Scientist: The target is Xaa-Pro aminopeptidase from Thermoprotei, possibly just one domain: MLDKIKENYDAVYLTNPTNIFYLTNVSIISTERPFALIIPVNGSPIAFSPSVEKNHIEYRNSMGGGIISNFYYYFDYPGEVHPLNKVVDLIKELKIKSIALDNPLGANPIWGYKGPNLSELLKKEGINVGKVEDLINEMRLIKSEEEIELIRESGKWASRAIRVAMDLIQENKWDWEIAIDASKQVLHEMNKNFSPYLPLRESIGLIVGFRGQVGEFSSYPHALVSERAIRKGDVLGIGSGPEIGGYYSELERTLIYGKPSEKVLNYFNKMLELRKEAFDTLRPNIKASDVDKAVMEKAKKLKVEEFIRHHTGHGLGLEGHEPPFLDVGYDVILKPGMVVSIEPGIYNDYGGFRHSDTVLITKNGNELLTNFPDEDLII

The starting design is a 68-residue minibinder: SFSFDFDGEWTEEVNKAFEEYQKNFTEEDRKKNRKYKGKLFRKIRLKALLQLLGEDHEELQEALKKVD

Structure prediction before any mutation:
Amino acid sequence: MLDKIKENYDAVYLTNPTNIFYLTNVSIISTERPFALIIPVNGSPIAFSPSVEKNHIEYRNSMGGGIISNFYYYFDYPGEVHPLNKVVDLIKELKIKSIALDNPLGANPIWGYKGPNLSELLKKEGINVGKVEDLINEMRLIKSEEEIELIRESGKWASRAIRVAMDLIQENKWDWEIAIDASKQVLHEMNKNFSPYLPLRESIGLIVGFRGQVGEFSSYPHALVSERAIRKGDVLGIGSGPEIGGYYSELERTLIYGKPSEKVLNYFNKMLELRKEAFDTLRPNIKASDVDKAVMEKAKKLKVEEFIRHHTGHGLGLEGHEPPFLDVGYDVILKPGMVVSIEPGIYNDYGGFRHSDTVLITKNGNELLTNFPDEDLII
Amino acid sequence: SFSFDFDGEWTEEVNKAFEEYQKNFTEEDRKKNRKYKGKLFRKIRLKALLQLLGEDHEELQEALKKVD
């Protein structure tokens, strides 16, 4: 449903931080303080910001291409006049009579909303209010060459990060030790390569994801913490996908520390067969659901369907999880320029078996944006 | 079939794959990585703004030409 914004509205109002970053390269840490972007259809973007962020967002804007032309500040919230009431005043001063919002509340609160509803305030002033979130979501589905390059670069560093982590795996070491030590080494390498490495959207965190997928706990797909150190025979889940220019990738590997049992090796190999089915099916001009259906049918043939706990994959880019979804319930047609994870997983008493790669849909098929060995991952 | 190495060392096949990955971190890669700057980021935003506001937006089209 792509309505032409310029034919229906005087401006767009964005308050979702990812949407603001997408269109301006500017990001701040989200709080209860309203932060928004007003984009007149015939003018340059305007920021509405708490004053606490003034120096930071002006600097970010200047270094990120200068997309924002004007900045309007309010002191704090809720203030004597709530910031969203001040947004209404600004919209009226700009003579905007119709405006499309990504969030009808006009803000992105973390805990229960405590301010006025912006959509309702605008309607009371006789301003026509529409929606823009679906349009932006459709725009983000198809990555530009420049966006794909940033995701590919993230994939290269994800591969390096997992290699560094694998070289640190040792009996009686903890997952968090390895994650920290590997992340520190990779961050130094990234800092030298980018001169410096500057994440644009969040504070620097761990580059290596190794948090709880150790031995029996590897069967928790989104584990938080391991309750013990690594032992011989453990199935391990490790991942990475560092932010490059605001974009992410996803690379995950199942590793086996020491000699695997026959059962462990069998499930590892069945996970590889599900993975192959996903790659063989993934191409443009089919439904996203068809990829997941093919994987689920393969799981039935391999008699592992009872151990499947999630769909085959999801979109990624500016967020780690975004449309499209490789899920039986998601019938959107796959198109060139979409980027997805491919990650069939098997989870049972023997462990968790999941490889994830970031994959670009091309005109003729698919292309890996992460590239890392997927067989013989036994140390 | 799998190759096993129980001395805690990676197999020759895995090590060869890792060597191929390391070729991507050359001086040429560092030159490319240093180009991840405002000019590239501005180009991404101008393309997105054109999609949002219309591909016939004259000021944005002119700005996009200047980025190249």

How does it sit?

Colleague: All structures and outcomes here come from evaluating computer-built interfaces, not from measurements. The binder's second helix supplies most contacts. Its Lys43 and Lys47 form salt bridges with target Glu146, its Arg45 hydrogen-bonds to the backbone of target Phe21 and Tyr22, and its Leu49, Leu52 and Leu53 meet hydrophobic side chains. The first helix rests near target Arg163 and Phe372.

Scientist: What do F2N and A17T do in the first round?

Colleague: Binder Phe2, in a loop, grazes target Glu375 and Asp376, while Ala17, in the first helix, brushes target Pro373. The pair is predicted to be tolerated, without gain, so the baseline stays. Asn2 has no lasting partner, and Thr17 rests against Pro373. Both positions seem peripheral in this pose.

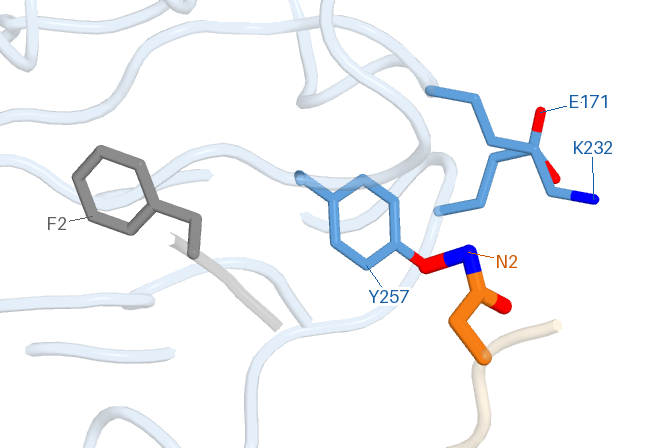
F2N near target Glu171, Lys232 and Tyr257, with the old binder overlaid on the new pose, the old side chain gray, the new one orange and target residues blue. Here and below, any dashes link polar atoms that lie close in one sampled model; the description keeps to bonds found in a majority of the models.

Scientist: And F25W?

Colleague: Binder Phe25, in the loop between the helices, lies against target Trp157. The prediction comes out level, and the change is left behind. The larger ring reaches target Arg160 as well as Trp157, but the extra contact apparently adds little.

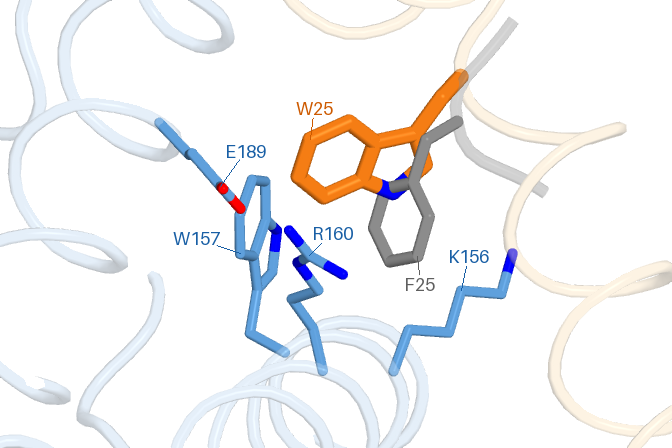
F25W with target Lys156, Trp157, Arg160 and Glu189.

Scientist: What about F25Y with L52E?

Colleague: Binder Phe25 again starts on target Trp157, and Leu52, in the second helix, touches target Val12 and Met139. Together they are predicted to be severely damaging and are dropped. The variant cannot be placed reliably, so its contacts are unknown. Burying a charge among hydrophobic residues is a plausible cause, though neither change is isolated.

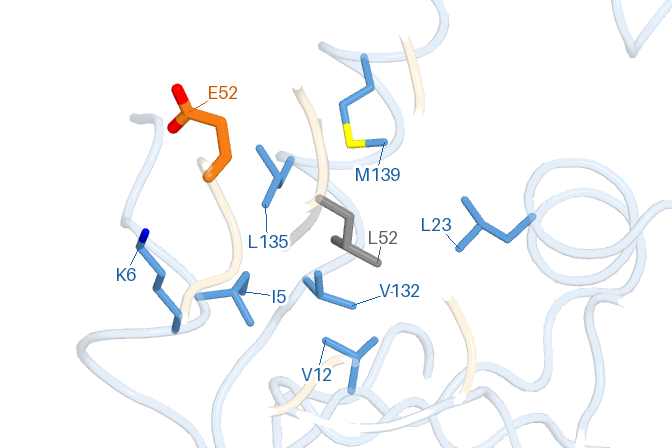
L52E overlaid on the earlier pose, with target Val12, Leu23, Leu135 and Met139.

Scientist: How do F6R and Q51E fare?

Colleague: The binder's loop residue Phe6 leans on target Lys259, and its second-helix Gln51 on target Met139. These changes are predicted to be harmless but bring no advance, so neither stays. Arg6 finds no stable contact, while Glu51 still meets Met139, probably because glutamate retains glutamine's shape.

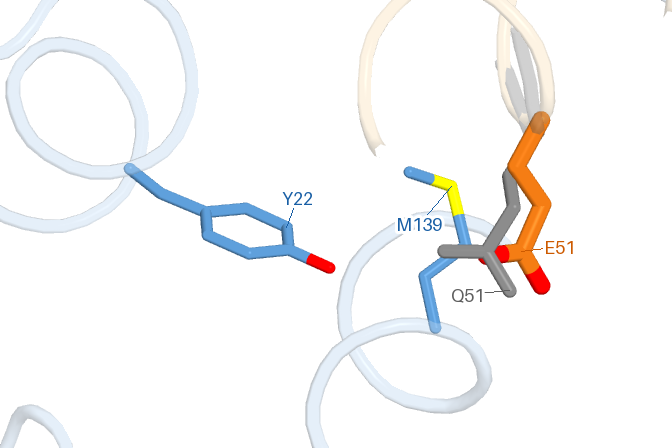
Q51E with target Tyr22 and Met139.

Scientist: And F6Y?

Colleague: This adds a hydroxyl to the binder ring lying on target Lys259. The prediction is essentially unchanged, as is the baseline. Tyr6 meets target Ile378 instead, and binder Arg42 stops packing against target Gly65. Position 6 appears undemanding.

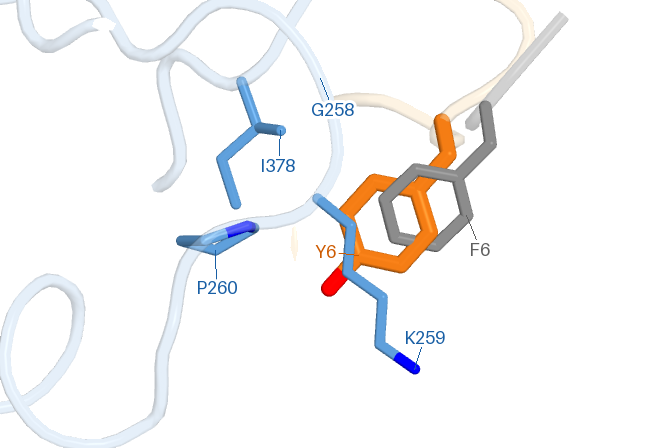
F6Y with target Lys259, Pro260 and Ile378.

Scientist: What happens with Y36H?

Colleague: Binder Tyr36, in the second helix, lies across target Glu149, Leu150, Glu153 and Phe194. The variant comes out far ahead in the prediction and becomes the baseline. His36 touches and hydrogen-bonds to Glu149, so a smaller polar ring may suit this acidic patch. The pose also shifts, bringing binder Phe2 onto target Glu153, Lys156 and Trp157, so the benefit may extend beyond that bond.

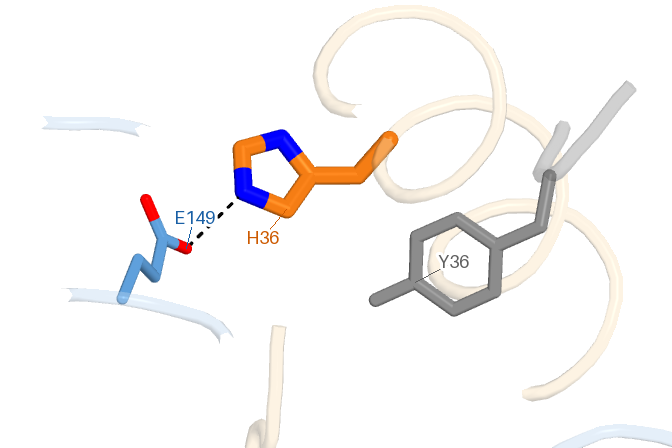
Y36H with target Glu149, the old binder overlaid on the new pose.

Scientist: What does R30K do?

Colleague: Binder Arg30, in the second helix, now rests on target Lys192 and Ser195. Lysine is predicted to be tolerated, with no gain to carry forward. It keeps both contacts, as might be expected of another long, positive side chain, although binder Arg34 loses its hydrogen bond to Ser195.

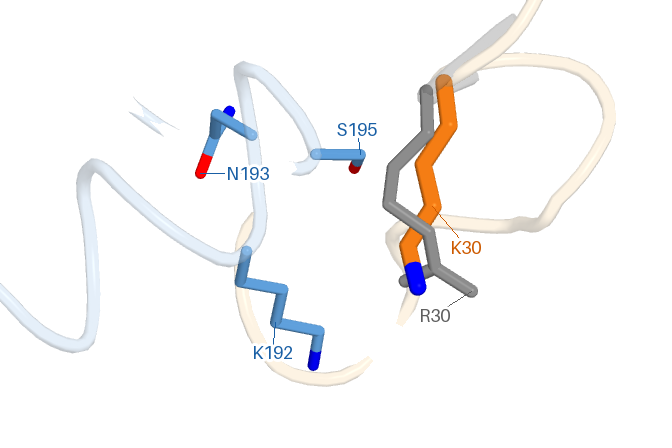
R30K with target Lys192, Asn193 and Ser195.

Scientist: And Q22Y together with L40E?

Colleague: Binder Gln22, in the first helix, touches target Glu189 and hydrogen-bonds to its backbone and to target Asn193. Its own backbone bonds to target Lys192. In the second helix, binder Leu40 covers target Glu146, Glu149 and Leu150. This pair falls far behind in the prediction and is discarded. The pose moves, Tyr22 has no steady partner, Glu40 retains only Glu146, and binder Phe2 loses its packing. Repulsion between Glu40 and the target's glutamates could contribute, but this round cannot separate the changes.

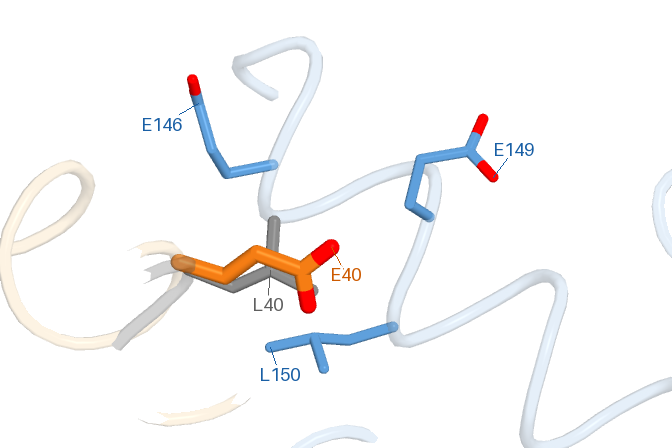
L40E with target Glu146, Glu149 and Leu150.

Scientist: What about Q22F alone?

Colleague: It replaces the same glutamine, bonded to target Glu189, Lys192 and Asn193. It is predicted to be harmful, so the baseline holds. Phe22 lies against target Trp157 and Asn193 without those hydrogen bonds, and binder Phe2 again loses its packing. A rigid ring may fit poorly here.

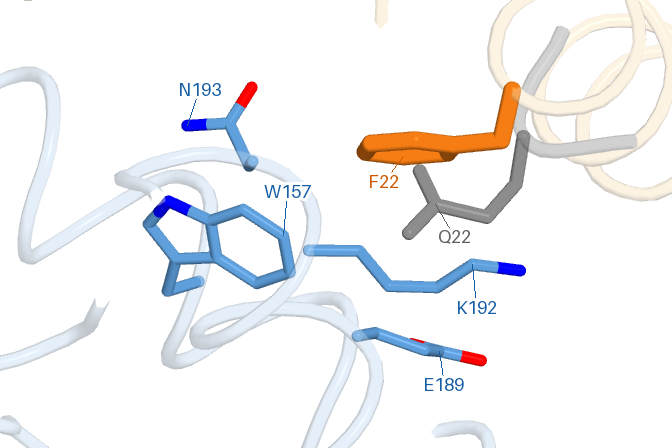
Q22F with target Trp157, Glu189, Lys192 and Asn193.

Scientist: How does N15D fare?

Colleague: Binder Asn15, in the first helix, hydrogen-bonds to target Arg160 and touches target Arg163. Predicted to be advantageous, the change joins the baseline. Asp15 contacts both arginines and forms a salt bridge with Arg160, so complementary charge is the likely reason. Meanwhile, binder Phe2 trades target Lys156 and Trp157 for Phe194, and the backbone of binder Phe6 bonds to Lys156.

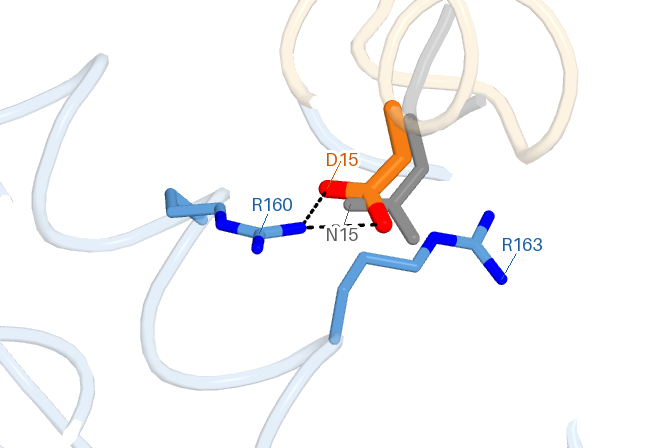
N15D with target Arg160 and Arg163.

Scientist: And Q22L with R30K?

Colleague: Binder Gln22 touches target Glu189 and bonds to Lys192 and Asn193, while binder Arg30 touches target Ser195. The pair is predicted to be helpful, and both are kept. Leu22 preserves the Glu189 contact and the backbone bond to Lys192, and Lys30 stays on Ser195. Target Asn193 loses its bond to position 22 but gains one with binder Asn33. Leucine may fit where a ring does not, but it is never tried alone, so credit belongs to the pair.

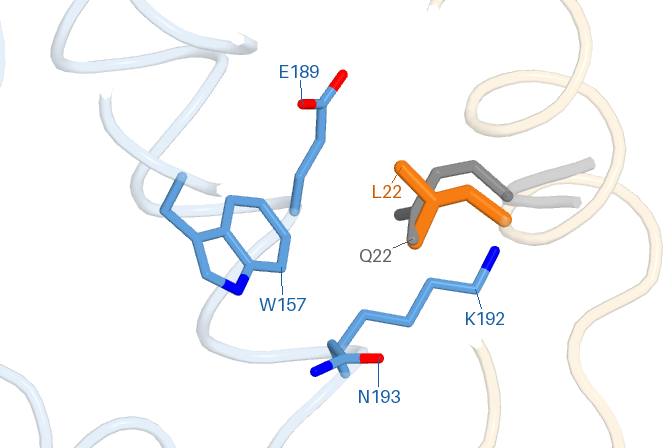
Q22L with target Trp157, Glu189, Lys192 and Asn193.

Scientist: What does L22R do?

Colleague: Binder Leu22 holds those contacts with target Glu189 and Lys192. Arginine comes out far behind in the prediction, so leucine stays. Arg22 makes no lasting contact, the pose shifts, and binder Phe2 leaves target Glu153 and Phe194. Arginine's length, or its charge near Lys192, may be responsible.

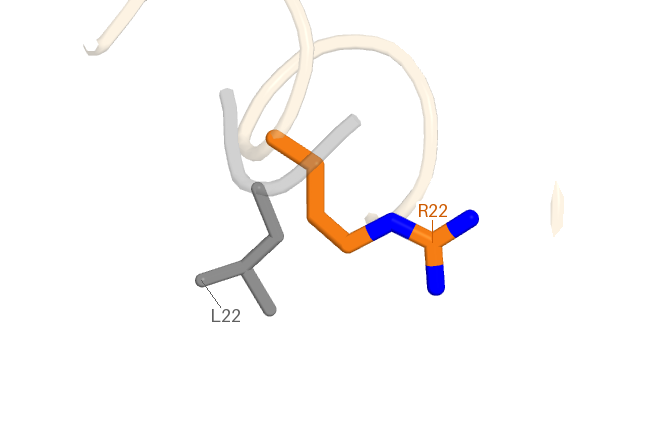
L22R, with the old binder overlaid on the new pose.

Scientist: And E12S?

Colleague: Binder Glu12, in the first helix, only skims target Arg163. The change is predicted to be highly damaging and is not kept. Ser12 skims Arg163 too. Binder Glu9 loses target Asn371 and Phe372, while other contacts appear, including a salt bridge from binder Asp15 to Arg163. The contacts do not explain so large a setback.

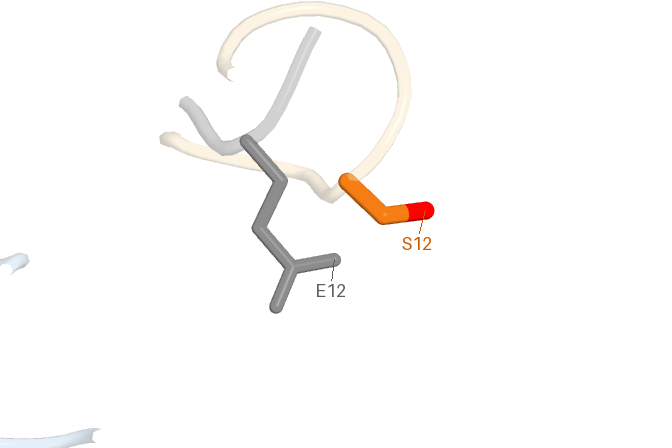
E12S, with the old binder overlaid on the new pose.

Scientist: Which design is best overall?

Colleague: The one carrying N15D, Q22L, R30K and Y36H, which has a confidently modelled interface and comes out far ahead of the start in the prediction: SFSFDFDGEWTEEVDKAFEEYLKNFTEEDKKKNRKHKGKLFRKIRLKALLQLLGEDHEELQEALKKVD

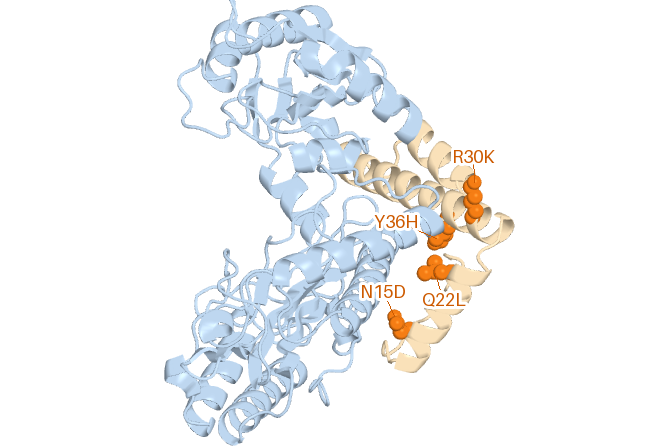
The final complex, with the target pale blue, the binder pale orange and side chains that differ from the start as orange spheres.

Scientist: So what does this target want from a binder?

Colleague: The predictions favor histidine at binder position 36 facing target Glu149, and aspartate at 15 facing target Arg160 and Arg163. They favor leucine at binder position 22 against target Glu189, at least alongside lysine at 30. Binder Lys43 and Lys47 pair with target Glu146, binder Arg45 bonds to the target's backbone, and binder Phe41, Ile44, Leu49 and Leu53 supply hydrophobic packing, though none of these is varied.

The predictions disfavor phenylalanine or arginine at binder position 22, and serine in place of Glu12. On the less certain evidence of paired changes, they also favor keeping binder Leu40 and Leu52 hydrophobic rather than acidic.